Fitting a nanobody to a DUF5678 domain

A tyrosine set in a helix, the only one in its chain, is the most distinctive residue of this site. It belongs to our target, a DUF5678 domain-containing protein from Anaerolineae. Every structure and every effect described here comes from computer prediction, and none from measurement.

The target: MDEIPDSPPSTDLSPYLNRWIAIVRGRVVGVGLTAEQAERAAKRVRPKEKASVAFVDGAGKVVEKGQ

The starting nanobody: QVQLQESGGGLVQAGGSLRLSCAGSGRTFLFNQMAWFRQAPGKEREFVSSIRASNGKTVYRDSVKGRFTIARDNAANAVYLQMNSLKPEDTAVYYCAARLILTSKTYWGQGTQVTVSS

Residues are numbered straight along each chain, without an antibody scheme. Each trial mutates the best binder so far, called the template. The first template has no reliable placement on the target.

Q: Does S to N at position 50, in CDR2, leave the target bound more firmly than the template does?

A: No, less firmly, by prediction. Neither the serine nor the larger asparagine version docks convincingly, so contacts cannot explain the drop. The template stays.

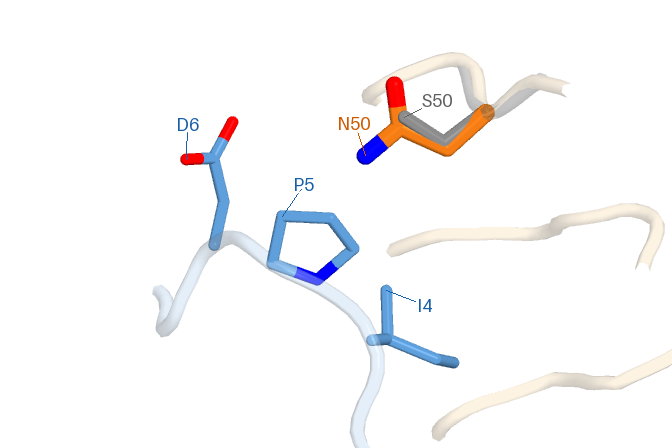
S to N at position 50 near target I4, P5 and D6, with the old binder laid onto the new pose, the old side chain gray, the new one orange and target residues blue. Each close-up shows one of several predicted models, with close polar atoms joined by dashes; the text follows the consensus of the predictions, so the two can differ.

Q: Is S to R at position 54, in CDR2, predicted to strengthen or weaken binding?

A: To weaken it. A long, positive side chain replaces a small hydroxyl, but the binder's placement remains uncertain and the cause is hidden. Serine stays.

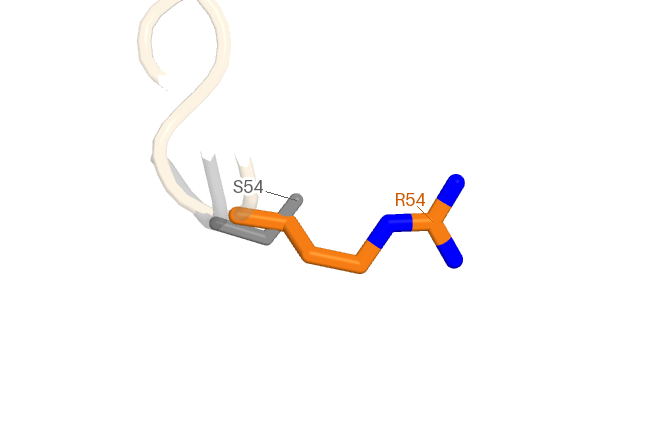
S to R at position 54, with the old binder laid onto the new pose and no target residue near enough to draw.

Q: How is binding affected by F to I at position 31, in CDR1?

A: Very positively, in the prediction. The binder now settles into a credible pose, though its I31 only grazes target R25 and G26. So little contact hardly explains the gain; perhaps losing the ring lets CDR1 sit better. This becomes the template.

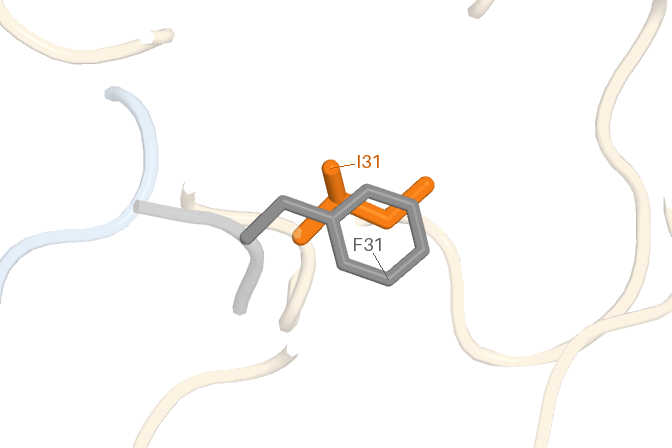
F to I at position 31, with no target residue near enough to draw.

Q: Does K to Y at position 57, in CDR2, enhance binding?

A: No, it sharply reduces predicted binding. Binder K57 lies against target D6 and forms a salt bridge with it. Neutral tyrosine cannot supply that charge, and the pose becomes unreliable, suggesting that the pair helps anchor the target's acidic N-terminal stretch. Lysine stays.

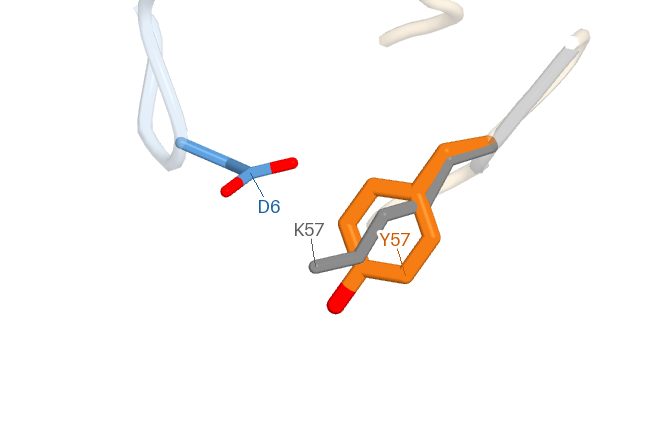
K to Y at position 57 beside target D6, with the variant laid onto the earlier design's pose.

Q: Does L to F at position 102, in CDR3, push affinity up or down?

A: Up, and far up, as modelled. The leucine reaches target L13 and Y16. Phenylalanine keeps both and adds target T11, I21, V28 and V62, so its broad ring appears to fill a largely hydrophobic hollow. Binder F29 also trades target K65 for V62 and E64. We carry F102 forward.

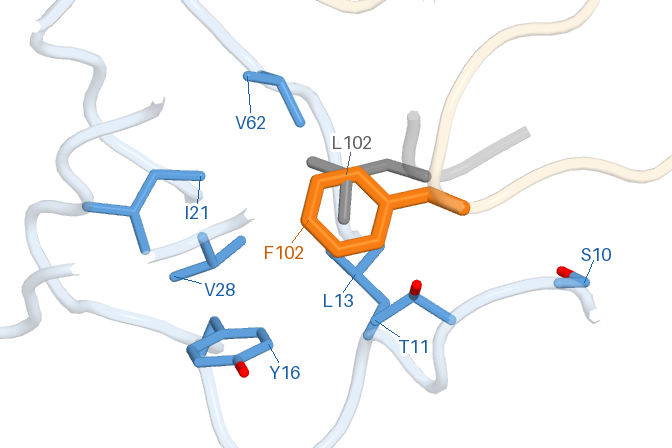
L to F at position 102 among target S10, T11, L13, Y16, I21, V28 and V62.

Q: With I to Y at position 31, is the target held more firmly than by the template?

A: No, it is predicted to be held far less firmly. Isoleucine's light touch on target R25 and G26 gives way to no lasting contact, and neighboring binder R27, F29 and N32 each lose an interaction, despite gains elsewhere. Both aromatic residues at this position fare worse than isoleucine, so a ring may disturb the loop. Isoleucine stays.

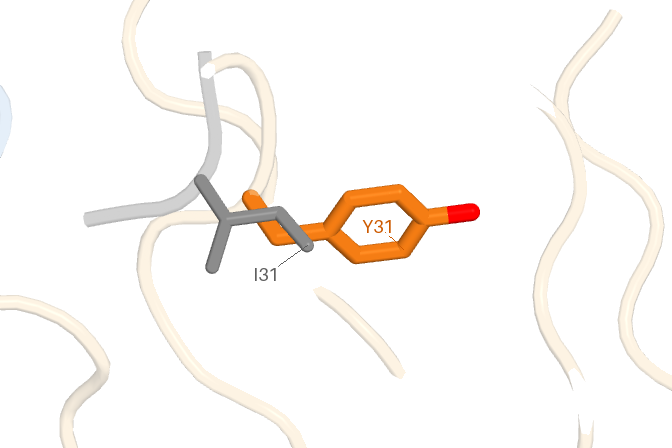
I to Y at position 31, with no target residue within drawing range.

Q: Are F to L at position 29, N to R at 32, A to K at 53 and S to T at 104 together predicted to strengthen or weaken binding?

A: To weaken it greatly, leaving no trustworthy pose. In the template, binder F29 covers target I23, S52, A54, V62 and E64, while binder N32, A53 and S104 meet target G26, R25 and, faintly, S10. Shrinking the ring or adding positive charge near target R25 could hurt, but we cannot separate the four mutations. None is kept.

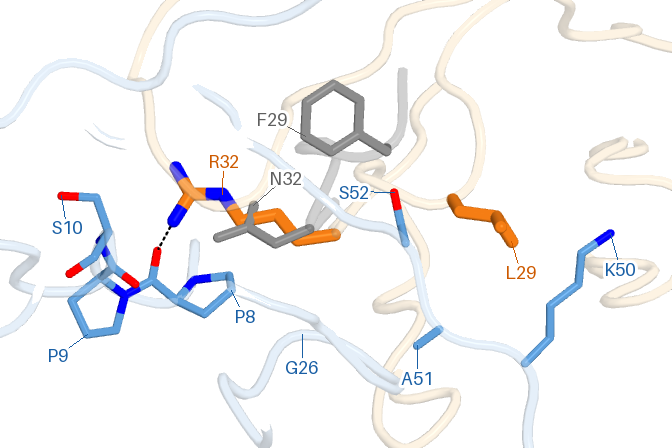
F to L at position 29 and N to R at 32, with target P8, P9, S10, G26, K50, A51 and S52.

Q: What does I to L at position 101, in CDR3, do to binding?

A: The computed effect is negative. Isoleucine rests against target I23 and G26; leucine keeps I23 but swaps G26 for T11 and R27, and binder R99 loses target I4. The side chains are equally large, so the shifted branch point may unsettle the fit in this template. We keep isoleucine.

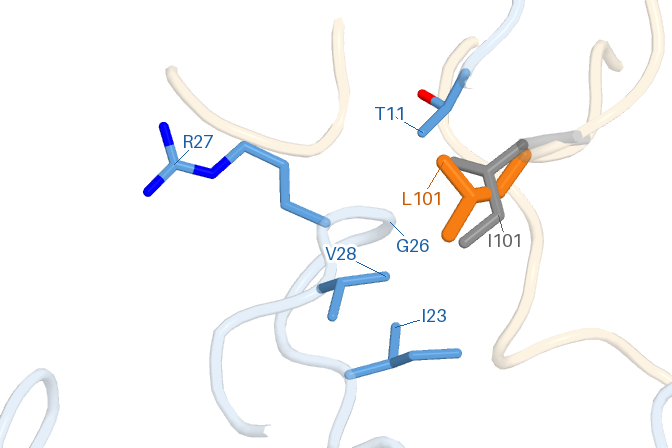
I to L at position 101 among target T11, I23, G26, R27 and V28.

Q: Does R to E at position 99, in CDR3, enhance binding?

A: No, predicted binding falls steeply and the pose becomes doubtful. Binder R99 leans on target I4 and hydrogen-bonds to S7. Glutamate is shorter, cannot donate that bond, and brings negative charge toward a stretch containing target D2, E3 and D6, all plausible costs. Arginine stays.

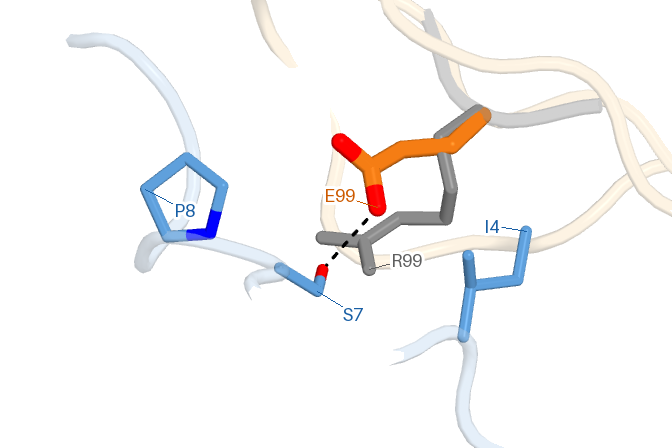
R to E at position 99 beside target I4, S7 and P8.

Q: Which way does T to I at position 106, in CDR3, move affinity?

A: Far down, by prediction. Threonine only brushes target I4, whereas isoleucine presses against it, and binder Q33 and R99 gain hydrogen bonds to the target backbone. But binder F102 loses target Y16 and V28, and binder F29 loses V62. The local gain seems to cost both rings part of their seating. Threonine stays.

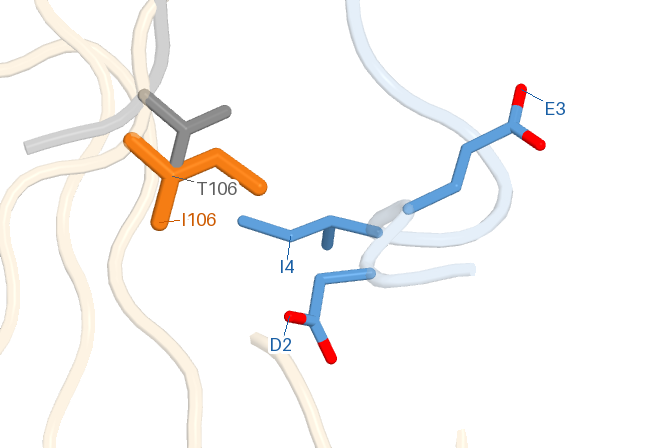
T to I at position 106 beside target D2, E3 and I4.

Q: Does R to M at position 27, in CDR1, leave the target bound more firmly?

A: No, about as firmly, in the prediction. Binder R27 hydrogen-bonds to the backbone of target V62 but sits near the like charge of target K61. Methionine gives up both and simply rests against V62, so the lost bond and the relieved repulsion may roughly cancel. The template is unchanged.

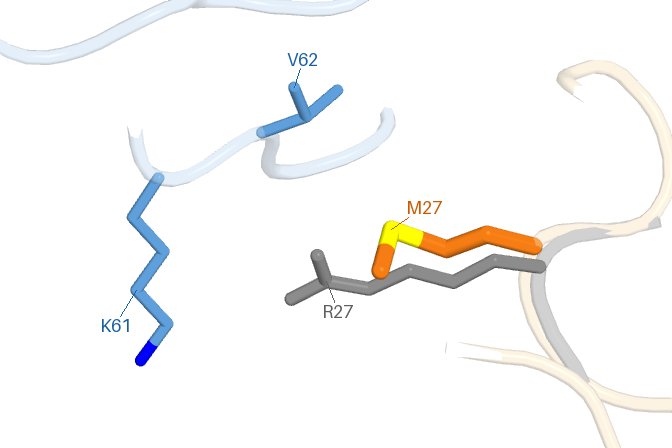
R to M at position 27 beside target K61 and V62.

Q: Should we expect N to Y at position 32, I to S at 101, F to L at 102 and S to G at 104 to strengthen or weaken binding?

A: Predicted binding is much weaker, and no dependable pose remains. Binder I101 and F102 supply much of the template's hydrophobic contact, including target I23 and Y16, and both shrink here. That is a likely cost, though the other mutations may contribute. All are discarded.

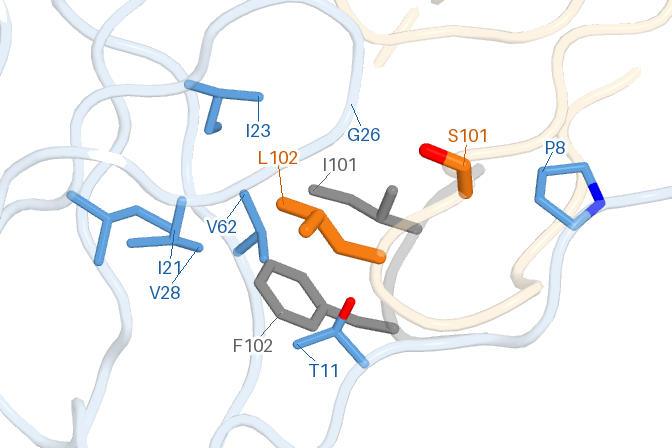
F to L at position 102 and I to S at 101, with target P8, T11, I21, I23, G26, V28 and V62.

Q: How is binding affected by A to I at position 53, S to D at 54, F to L at 102 and S to G at 104?

A: Negatively, as modelled. Binder I53 keeps alanine's contact with target R25, and G104 still skims target S10. Binder D54 gains a salt bridge to target R27, but the backbone hydrogen bonds from this position to target R25 vanish. Binder L102 shifts toward target I23 and G26, leaving L13, Y16, I21 and V62. The losses appear to outweigh the new charge pair, and the template stays.

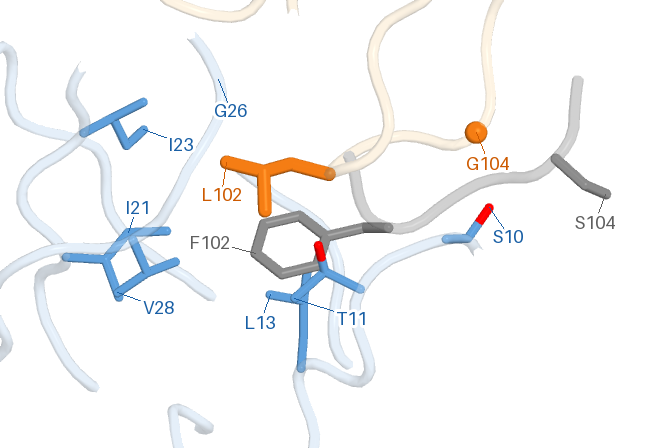
F to L at position 102 and S to G at 104, with target S10, T11, L13, I21, I23, G26 and V28.

Q: Do A to L at position 53, L to D at 100, I to L at 101 and F to L at 102 enhance binding?

A: No, they greatly reduce predicted binding. Binder L53, L101 and L102 make backbone hydrogen bonds to target R25, T11 and S10 respectively, while position 100 has no stable contact before or after. Yet L102 retains only target L13 from the ring's hollow, and binder R99 loses target I4 and its bond to S7. New hydrogen bonds seem unable to make up for that, though no single mutation can be blamed. None is kept.

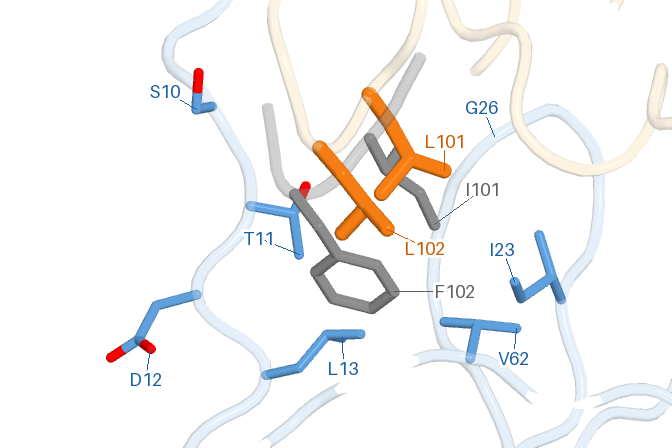
F to L at position 102 and I to L at 101, with target S10, T11, D12, L13, I23, G26 and V62.

Q: Does L to N at position 30, in CDR1, push affinity up or down?

A: Steeply down, by prediction, and the placement turns uncertain. Binder L30 makes only glancing contact with target I23 and V62, too little to explain this readily. Polar asparagine may suit that greasy edge poorly, or leucine may help shape the loop. Leucine stays.

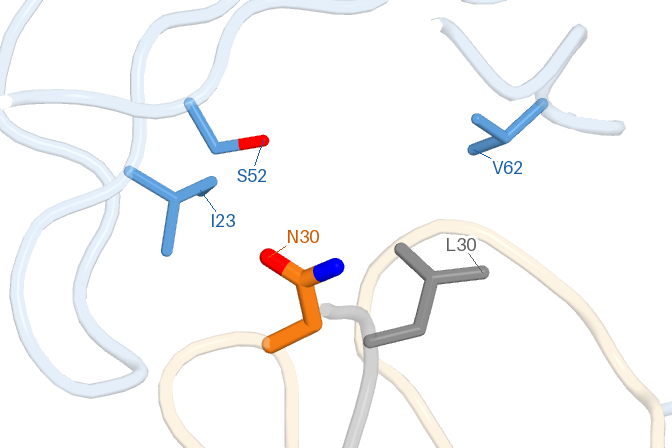
L to N at position 30 near target I23, S52 and V62.

Q: Do R to K at position 27, A to L at 53, S to D at 54 and I to L at 101 leave the target bound more firmly?

A: Yes, more firmly, in the prediction. Binder K27 keeps the hydrogen bond to target V62 without the close approach to K61. Binder L53 adds a backbone hydrogen bond to target R25, and D54 preserves serine's contacts with target R25 and R27. Binder L101 adds target T11 while keeping I23 and G26, and binder Q33 and V59 pick up target P5. Since leucine at 101 fares worse alone, context seems to matter, and the credit belongs to the set. All four are kept.

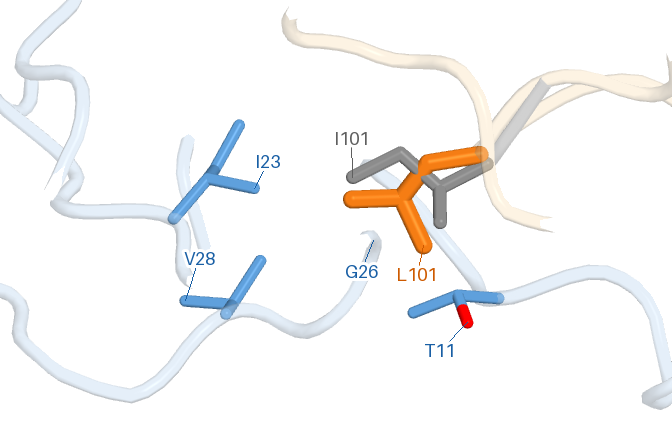
I to L at position 101 among target T11, I23, G26 and V28.

That design is the best overall, with a confidently modelled interface and far better predicted binding than the start. It carries K27, I31, L53, D54, L101 and F102.

The final nanobody: QVQLQESGGGLVQAGGSLRLSCAGSGKTFLINQMAWFRQAPGKEREFVSSIRLDNGKTVYRDSVKGRFTIARDNAANAVYLQMNSLKPEDTAVYYCAARLLFTSKTYWGQGTQVTVSS

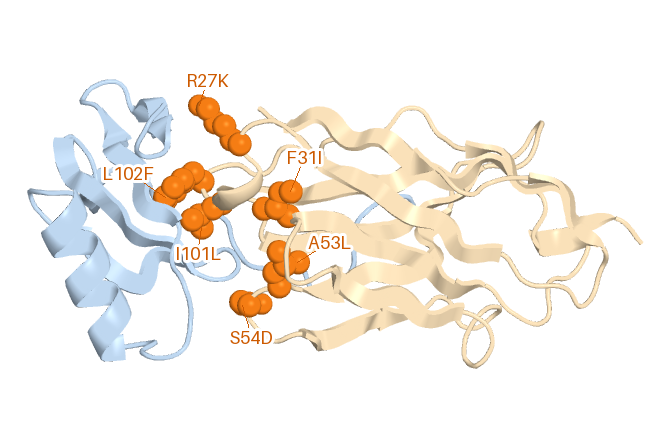
The whole final complex, with the target pale blue, the binder pale orange and side chains that differ from the start as orange spheres.

So what does this target want? The predictions favor a phenylalanine at binder position 102, filling the hollow around target L13, Y16, I21, V28 and V62, with an aliphatic neighbor at 101 against target I23. Binder F29 provides a second broad contact, although it is never tested alone. Along the target's N-terminal stretch, the predictions favor positive side chains, with binder K57 at target D6 and binder R99 at target I4 and S7, supported by binder Q33 and framework F37 and F47. Binder positions 53 and 54 hold target R25 through their backbone, while position 27 tolerates some variety.

The predictions also favor isoleucine at binder position 31 and leucine at 30, despite their slight contact. They argue against a ring at 31, asparagine at 30, losing the positive charge at 57 or 99, shrinking 102, and any added contact, as with isoleucine at 106, that comes at the expense of the two phenylalanines at 29 and 102.